# Editing a nanobody against an ASCH domain-containing protein

The target is an ASCH domain-containing protein from Micrococcaceae.

Target sequence: MTLLPDTYFYPDAQGRRILRFNKRYHDAVMSGEKTTTIRWDEPVEAGQATFVFEDHPEFAHVEGEIISVGQTRLQDLDDEHARGLKAHYPLMPEDAVLSHVSFRVHAAR

Starting nanobody, numbered sequentially: QVQLQESGGGLVQAGGSLRLSCAASGQIVSLYVIGWFRQAPGKEREFVALISWTGRTTYYADSVQGRFTISRDNAETTVYLQMNSLKPEDTAVYYCAALWYPPNTDSESYDYWGQGTQVTVSS

Backbone model:
């Protein structure tokens, strides 16, 4: 086993939680412009976390913290926001319950 | 960089079963959605089944629902497609593919593809 720590298979089982991002969000997450995200069908819990960005040659990741996890019904979002999420999650049902995740990255030194 | 290799294809009589394997390697491959697609001669590639990176979400094409089961073993970075009650129309080359984005049945959304394994179901 040379590539992945155990925590990447089991976000809650053996250690650090994982929050995955498309690579386009790297700069916004690192700068603190993006501090929230909405997830469907993805286990998310508050606590220390590793943020993993798509397509990094050597496993791009950043340490940080999931501050809070709230729940929101898809039906309670405004139409524009709901439309965007439906496009992002084409298999999501109309009665979905979503996780509203607040997070921060730890500053690099 | 994700590399995928299918195995388990072959010849089977109608009503029979096969289990396909998709061995995945590369950095953080356990964080990808894995999907199975198939392509018969003269036909477009079609979606068969997918499993999310956590294994909590699975989806099946209507034509295989109730007959095929997808599962994954992230400790061995392998995804399986159990195919039961096979029919001649299931004959195709089967491909596994990997996707970082949320689960999707559109083949154009998948970034990495295996080489394929032939399944032939005789009547």

All structures and binding changes described here were predicted by computer, and none was measured in a laboratory.

## Step 1: p.Tyr32Arg

The edit p.Tyr32Arg appeared detrimental to predicted binding. In the parent, the best design so far, the binder's CDR1 residue Tyr32 only grazed target Asp55. Arginine might have paired with that acid, but the variant could not be placed reliably and was dropped.

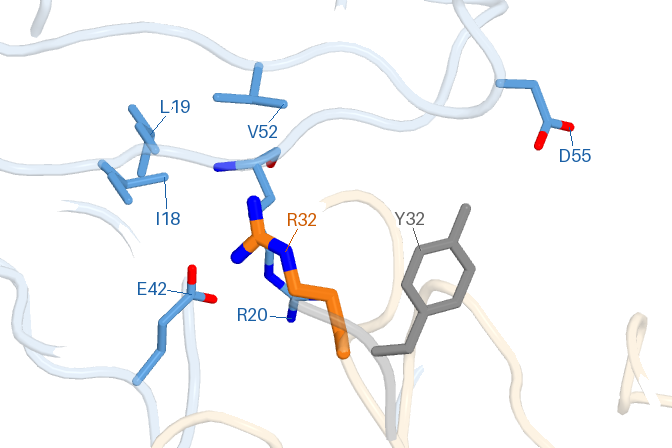
The p.Tyr32Arg variant overlaid on the parent's pose near target Arg20, Val52 and Asp55, with the old side chain gray, the new one orange and target residues blue. The close-ups each come from a single predicted structure, whose polar contacts are dashed; the text goes by what most predictions agree on, which may be fewer bonds.

## Step 2: p.Tyr32Met

The predicted affinity class for p.Tyr32Met was compromised. Flexible, neutral methionine also left the binding arrangement uncertain. Both replacements removed an aromatic ring, which may have mattered more than its faint contact with target Asp55 suggested. The parent kept Tyr32.

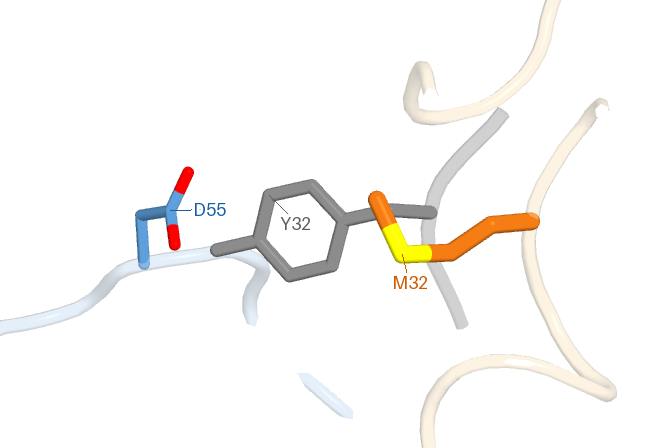
The p.Tyr32Met edit with target Asp55.

## Step 3: p.Arg56His

For the p.Arg56His variant, the modelled interface bound about as well as the parent's. Arg56 in CDR2 had rested against target Pro43, whereas histidine just brushed target Asp41. The pose shifted and binder Tyr101 met target Tyr89, perhaps offsetting the loss. The edit was not adopted.

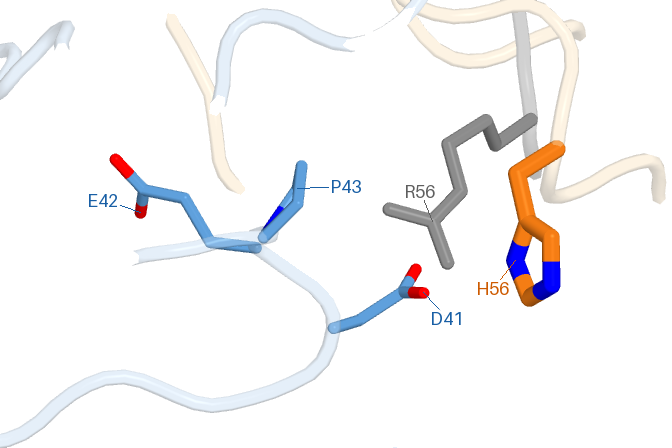
The p.Arg56His edit with target Asp41, Glu42 and Pro43.

## Step 4: p.Arg56Lys

Think of p.Arg56Lys as a neutral edit for predicted binding. Lysine kept the positive charge but made no lasting target contact. Elsewhere, binder Gln27 met target Pro57, and binder Trp53 met target Tyr10. Arginine stayed, although its Pro43 contact seemed dispensable.

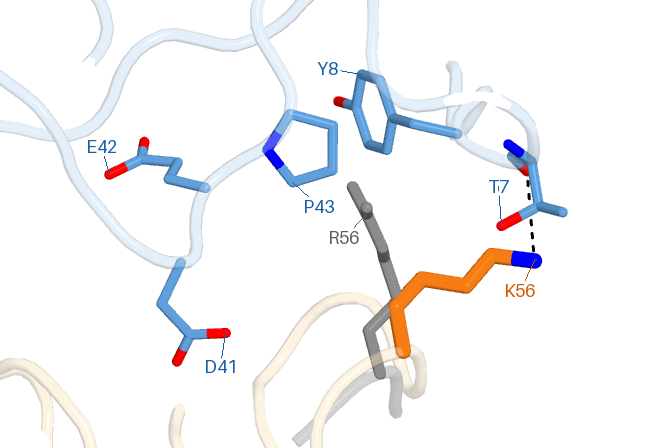
The p.Arg56Lys edit with target Asp41, Glu42 and Pro43.

## Step 5: p.Asn104Ala

With p.Asn104Ala, the computed association with the target seemed to deteriorate. Asn104 in CDR3 had lain against target Pro90. Trimming it to a methyl group may have removed that support, though no dependable pose emerged to confirm this. The parent stood.

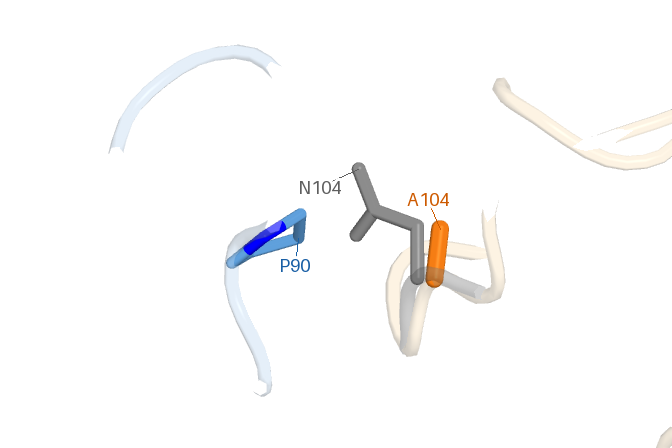
The p.Asn104Ala edit with target Pro90.

## Step 6: p.Ser30Ala and p.Tyr32Arg

Together, p.Ser30Ala and p.Tyr32Arg appeared detrimental to modelled binding. These CDR1 positions had lightly touched target Phe9 and Asp55, respectively, and the variant's placement was uncertain. Arginine had already fared worse alone, so alanine's own effect remained unknown. Neither was kept.

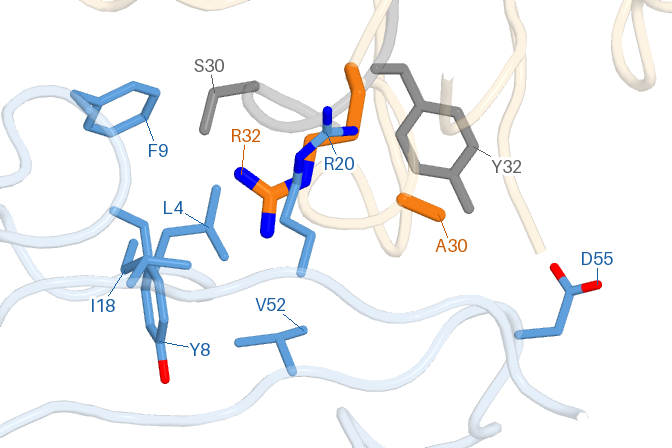
The p.Ser30Ala and p.Tyr32Arg variant overlaid on the parent's pose near target Phe9 and Asp55.

## Step 7: p.Leu31Gln

The expected affinity class for p.Leu31Gln was compromised. Leu31 in CDR1 had nestled against target strand residues Ile18, Arg20 and Val52, while its backbone hydrogen-bonded to Arg20. A polar amide probably suited this largely greasy patch poorly. The variant lacked a reliable pose, and leucine stayed.

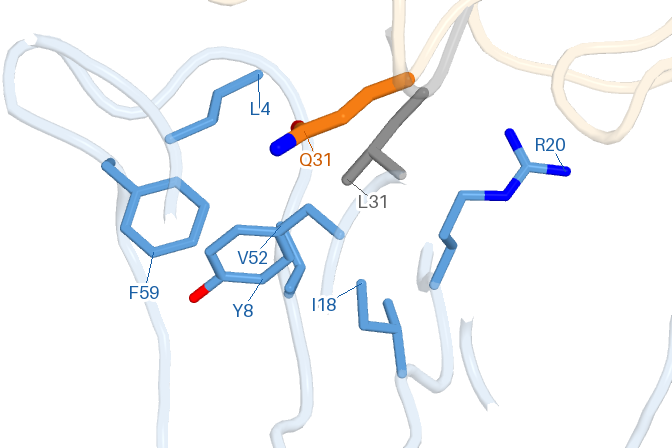
The p.Leu31Gln variant overlaid on the parent's pose near target Ile18, Arg20 and Val52.

## Step 8: p.Leu31Val and p.Tyr59Ile

For the variant with p.Leu31Val and p.Tyr59Ile, the interface was predicted to bind worse. Valine shortened the side chain facing target Ile18, Arg20 and Val52, while isoleucine removed a CDR2 ring that had leaned on target Leu91. Either could have loosened the packing, but no trustworthy pose resulted and neither was tested alone. Both were discarded.

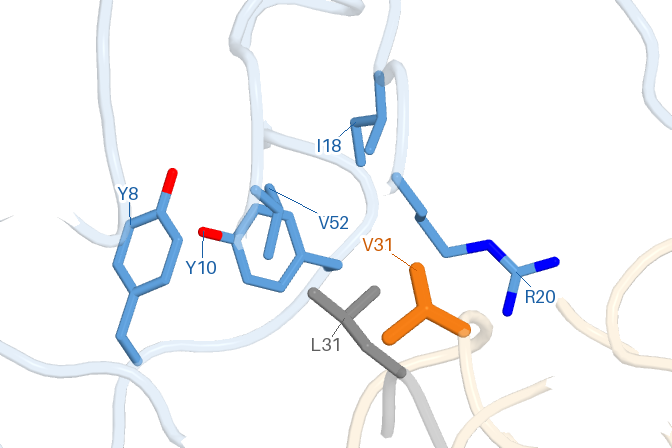
The p.Leu31Val edit with target Ile18, Arg20 and Val52.

## Step 9: p.Asn104Met

Think of p.Asn104Met as a downgrade to predicted binding. Methionine offered more hydrophobic surface for target Pro90, yet the complex became uncertain. With alanine also worse, asparagine's particular shape or polarity may have mattered, and it was retained.

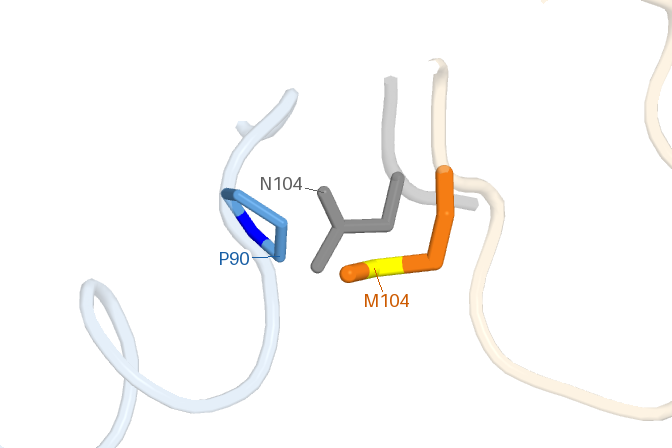
The p.Asn104Met edit with target Pro90.

## Step 10: p.Thr57Asp

With p.Thr57Asp, the modelled association seemed to deteriorate. Thr57 in CDR2 had sat against target Asp41 and hydrogen-bonded to it. Aspartate replaced a hydroxyl donor with a negative charge that would probably repel this partner. No convincing pose was found, and the edit was dropped.

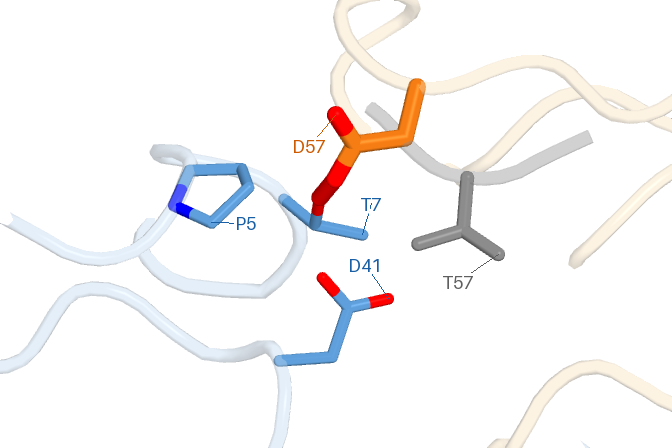
The p.Thr57Asp edit with target Asp41.

## Step 11: p.Asn104Met and p.Tyr112Arg

The pair p.Asn104Met and p.Tyr112Arg appeared detrimental to computed binding. In the parent's CDR3, Asn104 had contacted target Pro90 and Tyr112 had hydrogen-bonded to target Asp55. The variant could not be positioned reliably and was set aside. Methionine had been unfavorable alone, so arginine could not be judged separately.

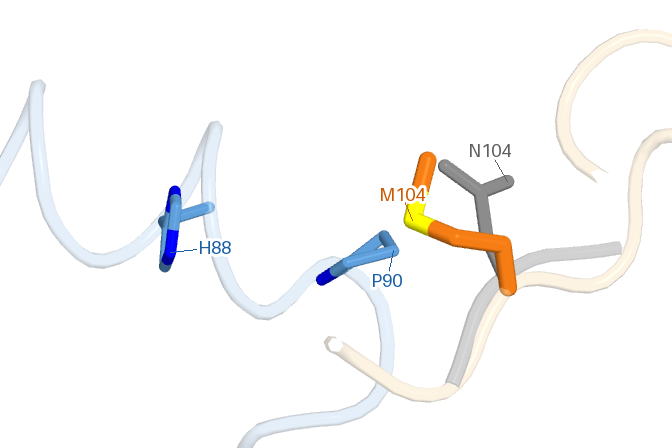
The p.Asn104Met edit with target His88 and Pro90.

## Step 12: p.Trp100Leu

The predicted affinity class for p.Trp100Leu was compromised. Trp100 in CDR3 had pressed against target Arg20 and Glu54, bonding to Arg20 through its backbone and to the target's Phe21 backbone through its side chain. Leucine has neither the broad ring nor its hydrogen-bond donor, which plausibly explained the uncertain pose. Tryptophan stayed.

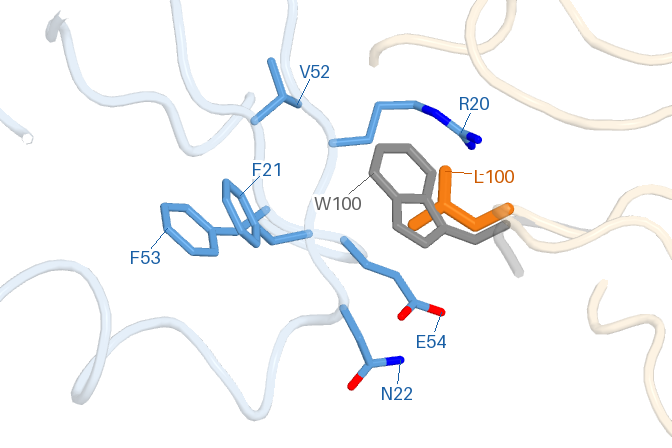
The p.Trp100Leu variant overlaid on the parent's pose near target Arg20, Phe21 and Glu54.

## Step 13: p.Pro102Leu

For the p.Pro102Leu variant, the modelled interface bound worse. Pro102 had fitted against target His88, in a helix, and neighboring Tyr89. Proline restricts the backbone, so leucine may have relaxed a useful CDR3 bend. No dependable arrangement emerged, and the parent was unchanged.

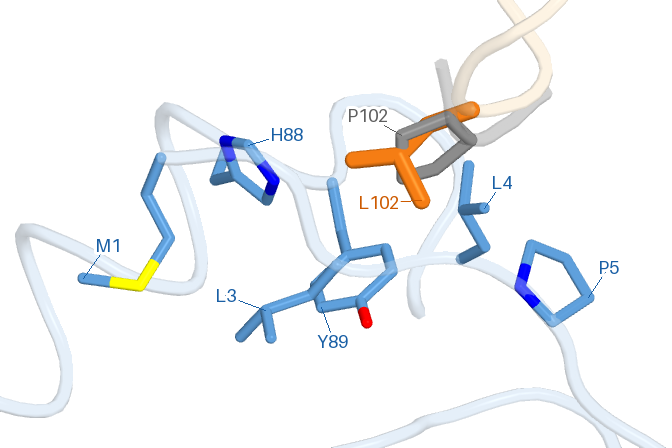
The p.Pro102Leu edit with target His88 and Tyr89.

## Step 14: p.Tyr101Asp

Think of p.Tyr101Asp as a large upgrade to predicted binding. Tyr101 in CDR3 had only skimmed target Asn22, Glu54 and His88. Aspartate sat near the like-charged Glu54, so its own contacts did not explain the gain.

The pose shifted: binder Trp100 gained packing against target Phe21, while binder Thr57 lost its packing against target Asp41 but kept the hydrogen bond. Removing a bulky, little-used ring may have let the loop settle. This variant became the parent.

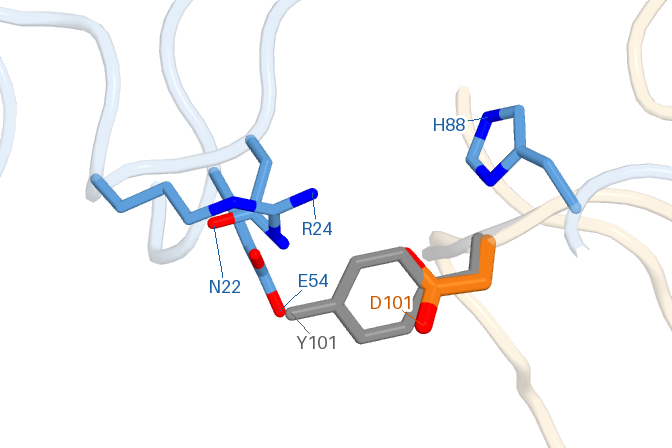
The p.Tyr101Asp edit with target Asn22, Arg24, Glu54 and His88.

## Step 15: p.Ser30Gly and p.Thr57Ser

With p.Ser30Gly and p.Thr57Ser, the predicted association seemed to improve. In the new parent, Ser30 had rested on target Tyr10, whereas glycine made no persistent contact. Ser57 preserved threonine's hydrogen bond to target Asp41. These contacts did not account for the improvement, and neither edit could be credited alone. Both were carried forward.

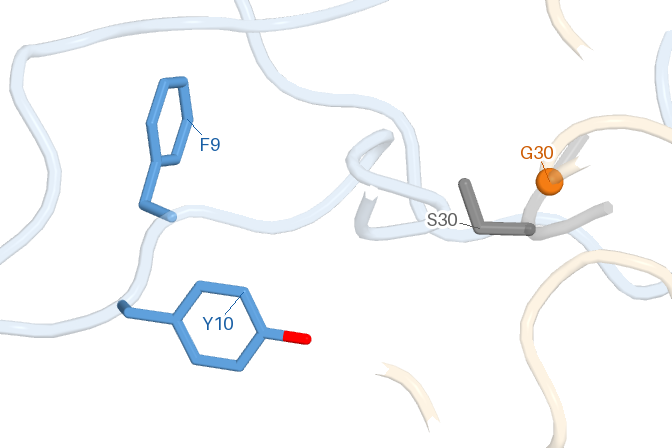
The p.Ser30Gly edit with target Phe9 and Tyr10.

## Step 16: p.Tyr59Trp

The edit p.Tyr59Trp appeared beneficial to modelled binding. Tyrosine had contacted target Leu91, and the larger indole reached target Trp40 as well, probably covering this hydrophobic surface more fully. The pose also shifted. Binder Gly26 and Gln27 formed backbone hydrogen bonds with the backbone of target Asp6, and binder Leu31 met target Tyr10. The edit joined the parent.

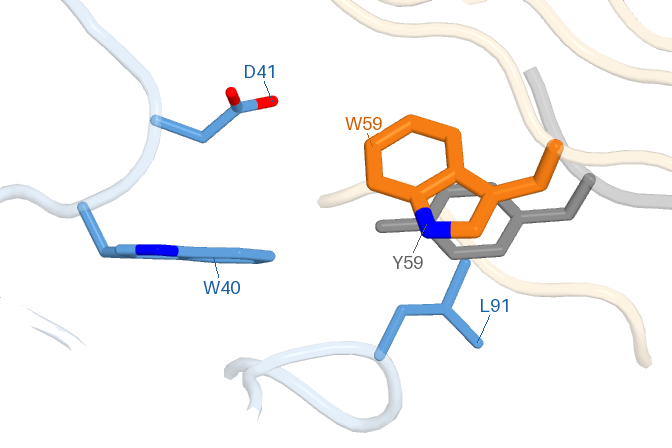
The p.Tyr59Trp edit with target Trp40, Asp41 and Leu91.

## Step 17: p.Pro103Phe

The expected affinity class for p.Pro103Phe was severely compromised. Pro103 in CDR3 had made only glancing contact with target Pro90 and Leu91. Phenylalanine may have crowded that loop or removed a needed backbone constraint, but without a reliable pose the cause remained open. Proline was kept.

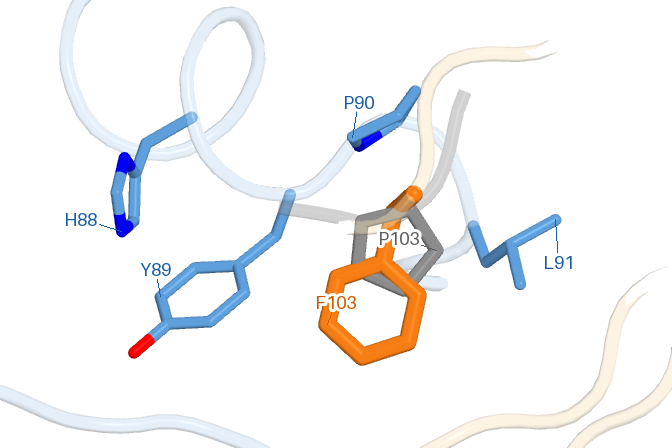
The p.Pro103Phe edit with target His88, Tyr89, Pro90 and Leu91.

## What the target wants from a binder

The best design came from step 16 and carried p.Ser30Gly, p.Thr57Ser, p.Tyr59Trp and p.Tyr101Asp. It was predicted to bind far better than the start, with a confidently modelled interface.

Final sequence: QVQLQESGGGLVQAGGSLRLSCAASGQIVGLYVIGWFRQAPGKEREFVALISWTGRSTWYADSVQGRFTISRDNAETTVYLQMNSLKPEDTAVYYCAALWDPPNTDSESYDYWGQGTQVTVSS

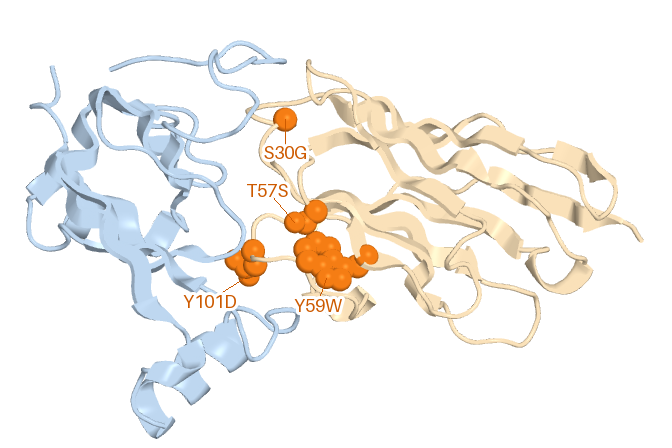
The final complex, with the target pale blue, the binder pale orange and side chains that differ from the start as orange spheres.

The predictions favored hydrophobic coverage of the target surface around Arg20 and Val52, supplied by binder Leu31 and Trp100, with Trp100 also bonding to the target's Phe21 backbone. Binder Trp53, never varied, covered target Gly15, Ile18, Arg20 and Glu42. A large aromatic at binder position 59 suited target Trp40 and Leu91, while binder Pro102 and Asn104 suited the target stretch from His88 to Pro90.

Target acids were met by hydroxyl groups, with binder Ser57 bonding to Asp41 and binder Tyr32 and Tyr112 to Asp55. Binder position 56 tolerated histidine or lysine. At binder position 101, aspartate was strongly preferred to tyrosine despite the nearby target Glu54, so charge alone was a poor guide.

The predictions argued against glutamine at binder position 31, aspartate at 57, and the tested replacements of Tyr32, Trp100, Pro102, Pro103 and Asn104, even where the original residue made little contact.